The binder covered a surface of strands and loops on HisH, the glutaminase subunit of imidazole glycerol phosphate synthase, where methionine, proline and aromatic side chains lay among basic residues. The binder, a 71-residue miniprotein, met this surface with its first and third helices. All structures were generated by modelling, and all effects on binding were predicted from them rather than measured.

Target sequence: MTRIALLDYGMGNLHSAAKALEYVGATVDVTNDPKLIAQADKIVFPGVGAMRDCMQGMHAAGIDDVVKNAAFNKPVLAICVGMQALMQTSEENGGVDALGIFEGVVKHFPEMDGLKVPHMGWNQVQQSDPNHPMWKNIDQDTRFYFVHSYYVEPKDSHIIAATCDYGVNFCTALHKDNLFATQFHPEKSHTAGLQLLKNFVEWNI

Starting binder sequence: DQLARMSEDEQIDALDELFQKLLDLLNASPNYGDVDRDAVIDAFREVGLNDEDDIEEVFEEYYDDFIAAAQ

Computed backbone of the complex, before any changes:
């Protein structure tokens, strides 16, 4: 049975994510304890709210280096602000330094006629590599739940796992080795979201 | 009960339309606390979500997202 550490630094949909992961067959520890994180088979790195608060919460919990190390040593799923934190910097809050795991920036959506910010609701996701194990049994253009005002712009286009159209065509998922990240919330995306979480639990890398 | 009878695509369509209506209400108010509760309930009814248990379920799942969006 896959044991997942769901990182708790005071930010994220911890209850919804834990319930969804348990439903698809994982044992979940909601924790910021480095020992439990080191013992886990896989990591879920959530985040919601302001980037500055998330980065402050990670620092206060002492998990910055734990996340950076895990990103290269065991399967990681980053969600929403957790995905954004993988970049070098964010425009949010007048500028925030993030984890810097990948080169790139987090940008605010531009002003877009007829479209509201935040991007909130259900939108189609275009997979860059449909053969990646994380997309198993998920069709192209499947709808997922979004709620965000900022999006990632990675420097290396090879790590883009999916895109989405909302006034701009933006990166909504990243993939690199043992790391997968989504801007959308699989824990709130009904059947498609549960399938993505099941694929993560079953991801054999 | 109405959500449980809808197909998943129908549920997604109803929720997405609802969220656009709720964002319009939030954008018309500088503070989420100023949003008229009756207007929120009317938005649910307009998308066919009349069952009180379904309304409460949607609120429990998505309420914090609306609060964050209002700020």

Initially, binder helix 1 ran from target His190 and Thr191 past Arg143, Trp122 and Met120 to Lys116, while helix 3 faced target Pro118, Met120, Tyr145, Val147 and Lys188. Each trial modified the best binder so far, termed the template, and was compared with it.

Swapped into the template, Asp16Asn improved predicted binding. Both side chains hydrogen-bonded to the backbone of target Trp122, but the asparagine also packed against Gly121 and Trp122. Neighbouring contacts shifted, with binder Phe19 reaching target Gly121 and binder Gln20 losing its bond to the target Met120 backbone. A neutral amide, able to donate and accept hydrogen bonds, probably suited this stretch of backbone better than a carboxylate. The substitution was carried forward.

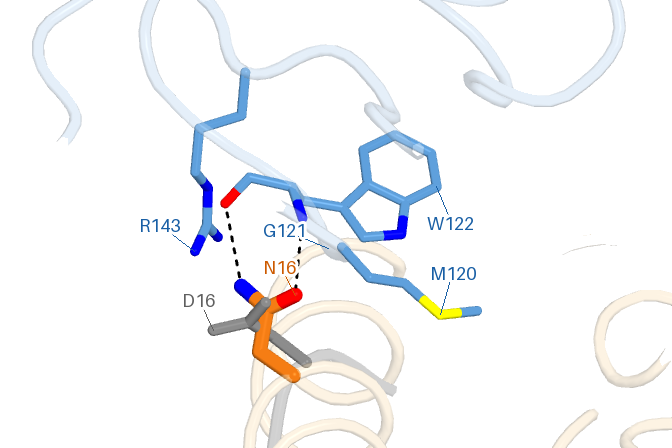
Asp16Asn, with the old side chain in gray, the new one in orange, and target Met120, Gly121, Trp122 and Arg143 in blue. Only one of the repeated predictions is pictured each time, with dashes for its possible hydrogen bonds; a bond that most other predictions lack is treated as absent in the text.

The Ala69Gly variant was predicted to be about as good a binder as the template. Removing the methyl group cost packing against target Pro118 and Val147, but the hydrogen bond from the binder backbone to target Ser149 remained. The methyl apparently contributed little, and the template kept Ala69.

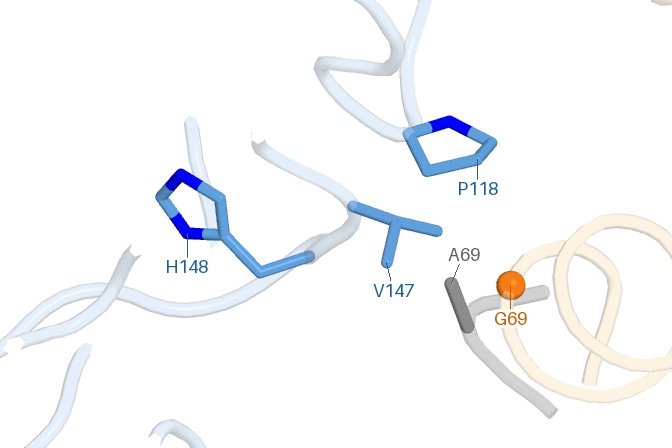
Ala69Gly beside target Pro118, Val147 and His148.

When Asp9Glu was made, modelled binding stayed about the same. Either acid formed a salt bridge with target Arg143, suggesting that this pairing could accommodate an extra methylene group. Asp9 was retained.

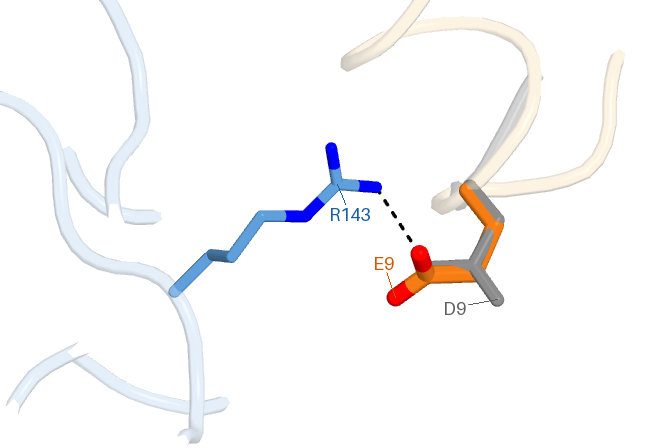
Asp9Glu beside target Arg143.

For Asp65Tyr, the prediction was weaker binding. The aspartate had hydrogen-bonded to target Tyr145 and formed a salt bridge with Lys188. The tyrosine kept contact with target Val147, packed against His185 and Lys188, and hydrogen-bonded to Glu187. These contacts seemingly did not compensate for losing a compact acid between a hydroxyl and an amine, even though binder Glu61 gained a salt bridge to the lysine. Asp65 stayed.

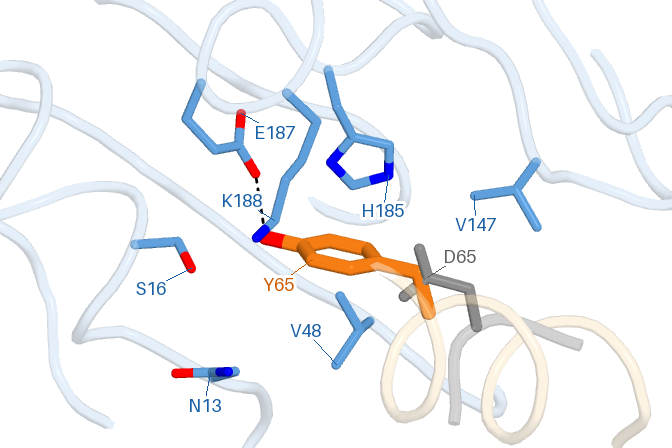
Asp65Tyr among target residues including Val147, His185, Glu187 and Lys188.

The next change was Asp1Ser/Leu25Ile/Ala70Val, and its computed effect was a tighter hold on the target. None of the three positions made a persistent target contact before or after, so the contacts did not explain the gain, and no single substitution could be credited. All three entered the template.

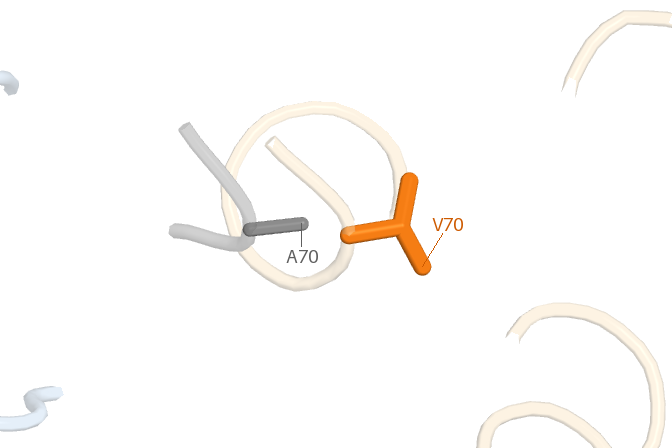
Ala70Val, with the old binder superimposed on the new pose and no target residue near enough to be drawn.

Introduced into this template, the reversion Asn16Asp impaired predicted binding. The hydrogen bond to the target Trp122 backbone survived, but packing on Gly121 and Trp122 disappeared. Binder Phe19 also left target Gly121, while binder Gln20 regained its bond to the target Met120 backbone. The preference for the amide thus held in a second background, and Asn16 was kept.

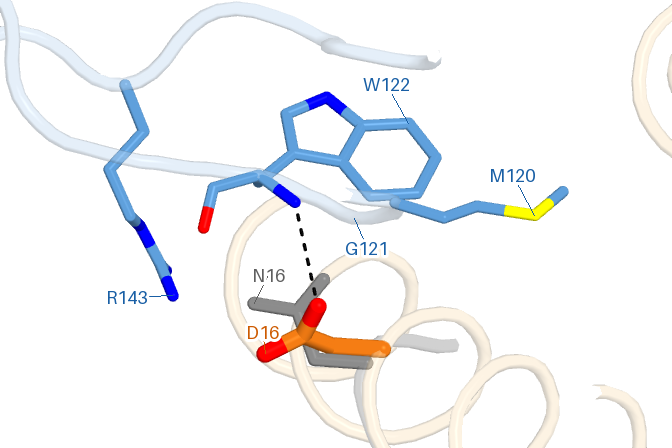
Asn16Asp beside target Met120, Gly121, Trp122 and Arg143.

The Ile12Leu/Asn16Gln/Glu61Arg variant was a worse predicted binder than the template and was set aside. Leu12 preserved packing on target Trp122 and Arg143 and added His190. Gln16 kept the backbone hydrogen bond but no longer packed on target Trp122. Arg61 only grazed target Lys188 and His190, losing the bond that the Glu61 backbone had made to the lysine. Charge repulsion or the longer amide may have contributed, but their effects were not separated.

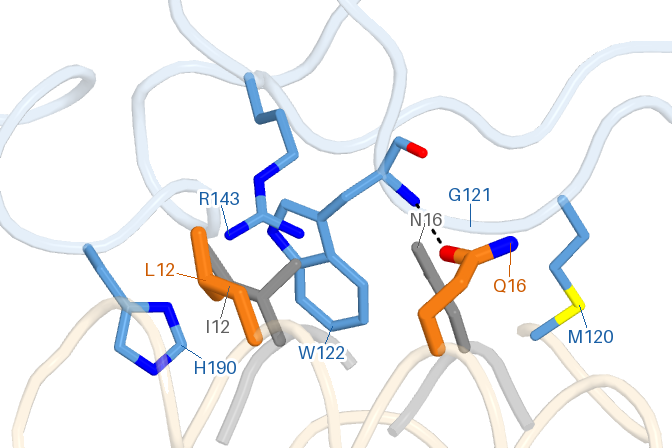
Ile12Leu and Asn16Gln with target Met120, Gly121, Trp122, Arg143 and His190.

With Asn16Arg, modelled binding fell sharply. The arginine scarcely contacted target Trp122, giving up both the backbone hydrogen bond and the close fit against Gly121 and Trp122. A long cationic side chain was probably ill suited to a site close to the target backbone and near Arg143. The template was unchanged.

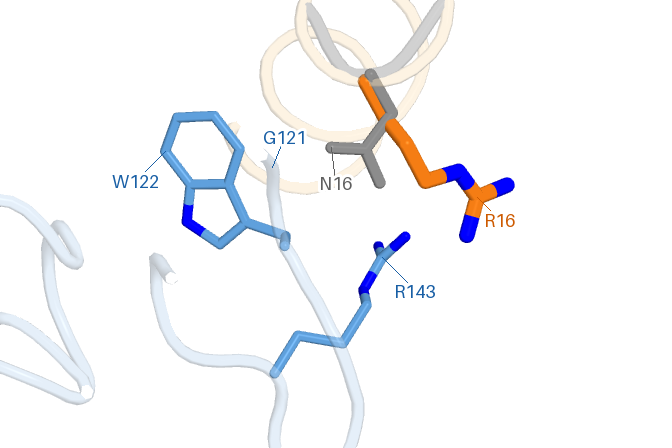
Asn16Arg beside target Gly121, Trp122 and Arg143.

The prediction for Phe19Thr was stronger binding. The phenylalanine had packed against target Met120, Gly121 and Tyr145. The threonine retained only the Met120 packing but added a hydrogen bond to that residue's backbone. Satisfying a backbone polar group with a small side chain appeared to be worth more here than broad aromatic contact. Thr19 was carried forward.

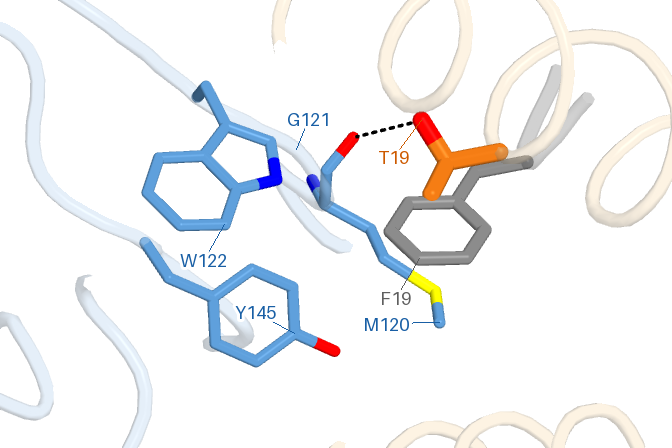
Phe19Thr beside target Met120, Gly121, Trp122 and Tyr145.

The substitution Thr19Trp gave a much looser computed hold and was not adopted. The tryptophan still lay against target Met120 but lacked the backbone hydrogen bond. On helix 3, binder Tyr62, Phe66 and Ala69 lost contacts with target Met120, Pro118 and Ser149, respectively, suggesting that the bulky indole also disturbed the seating of the neighbouring helix.

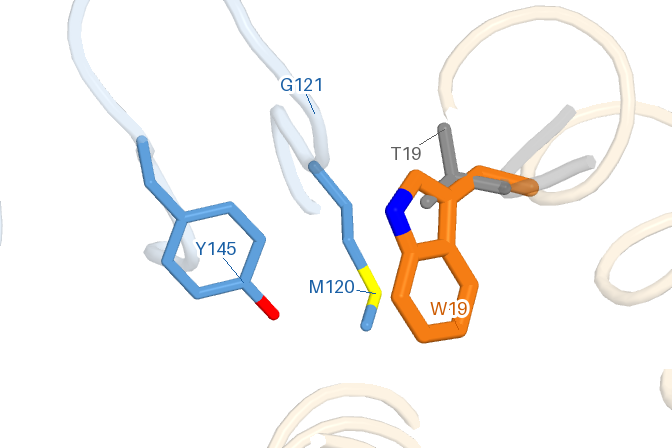
Thr19Trp beside target Met120, Gly121 and Tyr145.

Placed in the template, Ile12Gly/Tyr62Phe/Phe66Ala severely impaired predicted binding. Gly12 lost the packing on target Trp122 and hardly reached Arg143. Phe62 and Ala66 both still touched target Met120 but lost Tyr145 and Pro118, respectively. The salt bridge from binder Asp9 to target Arg143 also disappeared. Reduced packing on both helices was a plausible cause, although the share of each substitution was unknown. None was kept.

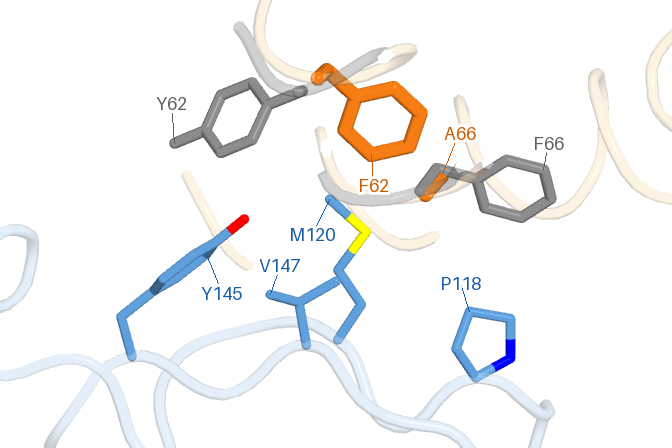
Phe66Ala and Tyr62Phe with target Pro118, Met120, Tyr145 and Val147.

The Glu8Gln/Glu61Lys/Ala69Lys variant was modelled as a far worse binder than the template and was dropped. Gln8 reproduced the glutamate's contacts with target His190 and Thr191. Lys61 still contacted target Lys188, but without the salt bridge. Ala69 had nestled against target Pro118, Val147 and His148 and bonded to Ser149, whereas Lys69 merely brushed target Val48 and Gly49. Both a poor fit at position 69 and added positive charge facing a basic surface could have contributed.

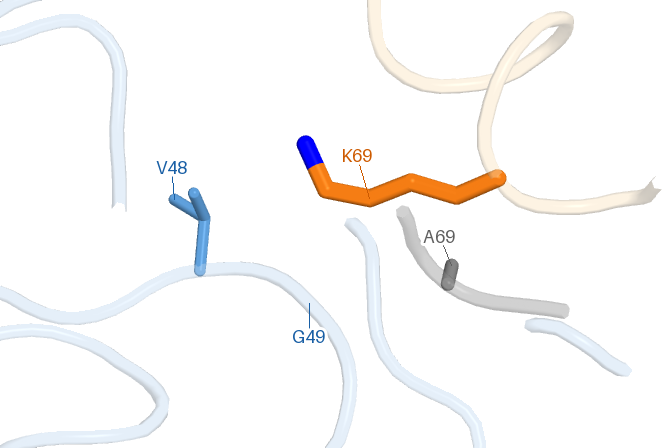
Ala69Lys near target Val48 and Gly49, with the old binder superimposed on the new pose.

When Glu8Asp/Ile12Met/Phe66Arg was made, predicted binding dropped steeply. The shorter Asp8 lost the hydrogen bonds to target Thr191 and the packing on His190, while Met12 kept the isoleucine's partners. Arg66 left target Pro118 and Met120, a nonpolar patch presumably unsuited to a charged group, and made only marginal contact with Val147. Binder Asp65 also lost its bond to target Tyr145. The causes could not be separated, and the template stood.

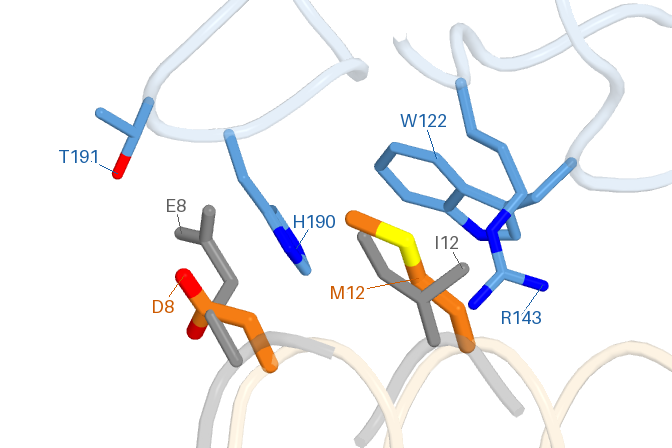
Ile12Met and Glu8Asp with target Trp122, Arg143, His190 and Thr191.

For Ile12Tyr, the prediction was much weaker binding. The tyrosine packed on target Trp122 and Arg143 as the isoleucine had, but binder Glu8, one helical turn away, lost its packing on target His190 and both hydrogen bonds to Thr191. The large ring may have displaced this end of helix 1. Ile12 was retained.

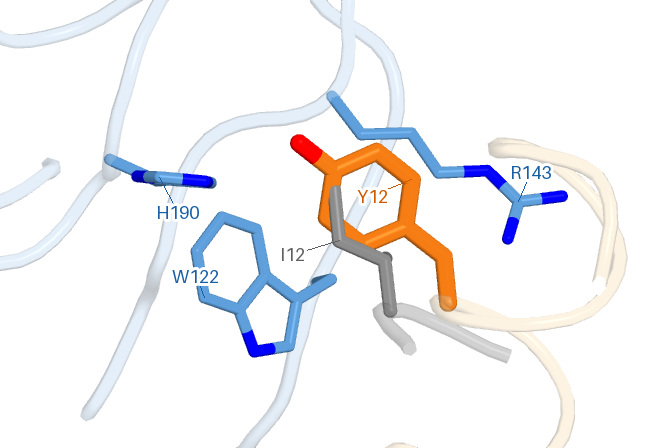
Ile12Tyr beside target Trp122, Arg143 and His190.

The change Glu8Tyr/Ala69Ile/Val70Ala greatly loosened the computed hold. Tyr8 rested on target Thr191 without the glutamate's hydrogen bonds. Ile69 packed against target Pro118, Met120 and Val147 but lost His148 and the bond to Ser149. Ala70 lacked the contact with target Pro118 that Val70 made in this template. Any of these losses could have mattered, and the set was not carried forward.

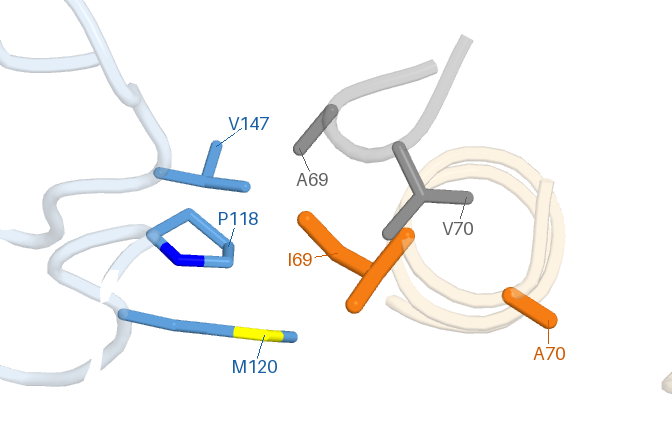
Ala69Ile and Val70Ala with target Pro118, Met120 and Val147, the old binder superimposed on the new pose.

Swapped into the template, Asp13Gln weakened predicted binding. The aspartate had formed a salt bridge with target Arg143, whereas the glutamine made no lasting target contact. Binder Asp9 and Ile12 also lost their salt bridge and packing with that arginine, suggesting that Asp13 helped position it for its other partners. Asp13 stayed.

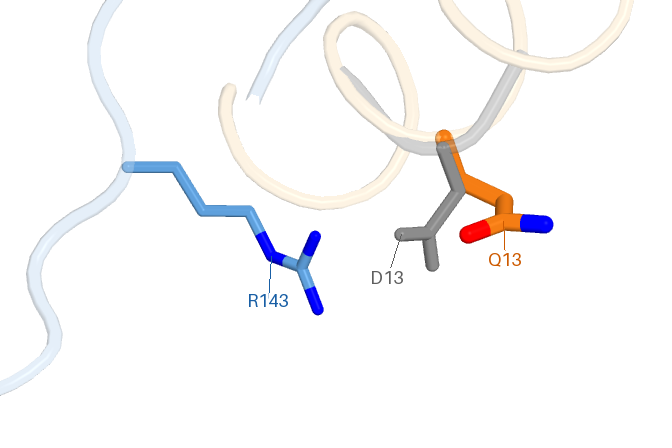
Asp13Gln beside target Arg143.

The Glu8Asp/Ile12Val/Gln20Met variant was predicted to bind far less well than the template. Asp8 touched target Thr191 but again failed to hydrogen-bond to it. Val12 maintained packing on target Trp122 and Arg143, and Met20 lost the glutamine's hydrogen bond to target Lys116. Losing polar contacts at both ends of helix 1 offered a likely explanation, though no substitution was isolated. None was adopted.

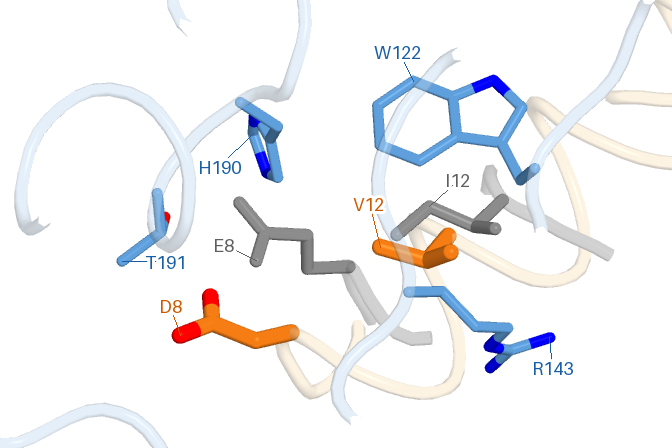
Ile12Val and Glu8Asp with target Trp122, Arg143, His190 and Thr191.

With Leu23Phe, modelled binding went down. The leucine had packed against target Lys116, Pro118 and Met120, and the phenylalanine exchanged the Met120 contact for Val117. Binder Thr19 also lost its bond to the target Met120 backbone. The flat ring probably fitted less well than the branched aliphatic side chain, and Leu23 was kept.

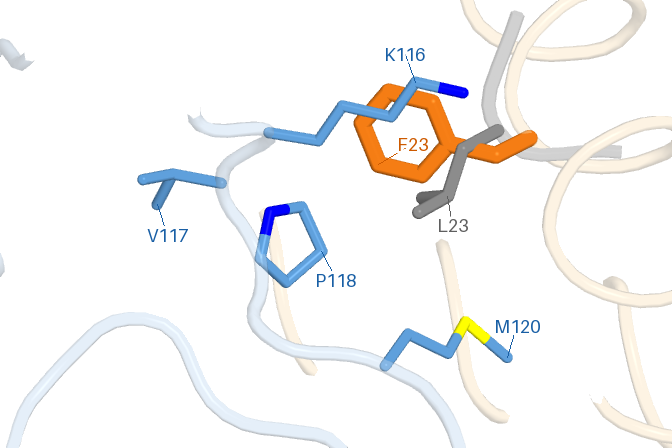
Leu23Phe beside target Lys116, Val117, Pro118 and Met120.

The best design of the series carried Asp1Ser/Asp16Asn/Phe19Thr/Leu25Ile/Ala70Val. It was predicted to bind far better than the starting design, and its interface was modelled with confidence.

Final binder sequence: SQLARMSEDEQIDALNELTQKLLDILNASPNYGDVDRDAVIDAFREVGLNDEDDIEEVFEEYYDDFIAAVQ

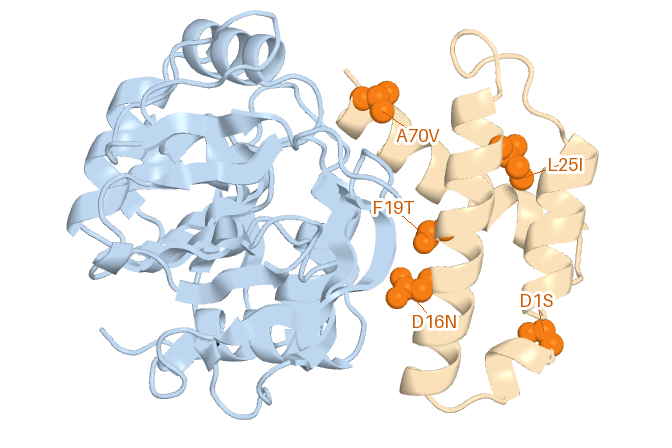
The final complex, with the target in pale blue, the binder in pale orange, and side chains that differ from the start as orange spheres.

Overall, the predictions favored compact, neutral hydrogen-bonding side chains against the target backbone from Met120 to Trp122, supplied by binder Asn16 and Thr19. Aliphatic residues flanked this pair, with binder Ile12 on target Trp122 and Arg143, and binder Leu23 on target Lys116, Pro118 and Met120. Acids were favored opposite the target's basic residues, notably Asp13 facing Arg143 and Asp65 facing Lys188 and Tyr145, while either acid served at binder position 9. Evidence from combined substitutions, and therefore less certain, supported binder Glu8 for reaching target Thr191, Gln20 for Lys116, Glu61 for Lys188, and the aromatic Tyr62 and Phe66 around Met120. Binder position 69 accepted alanine or glycine.

The predictions disfavored a charged residue at binder position 16, aromatic rings at positions 12, 19, 23 and 65, and loss of the acid at position 13. Combinations that shortened Glu8, placed a base at position 61, replaced Phe66 or enlarged Ala69 were also expected to bind less well. Many of the poorer variants lost the hydrogen bond between binder Thr19 and target Met120 even when the substitution lay elsewhere, so the predictions appeared to favor side chains that fitted their own sites without disturbing this central contact.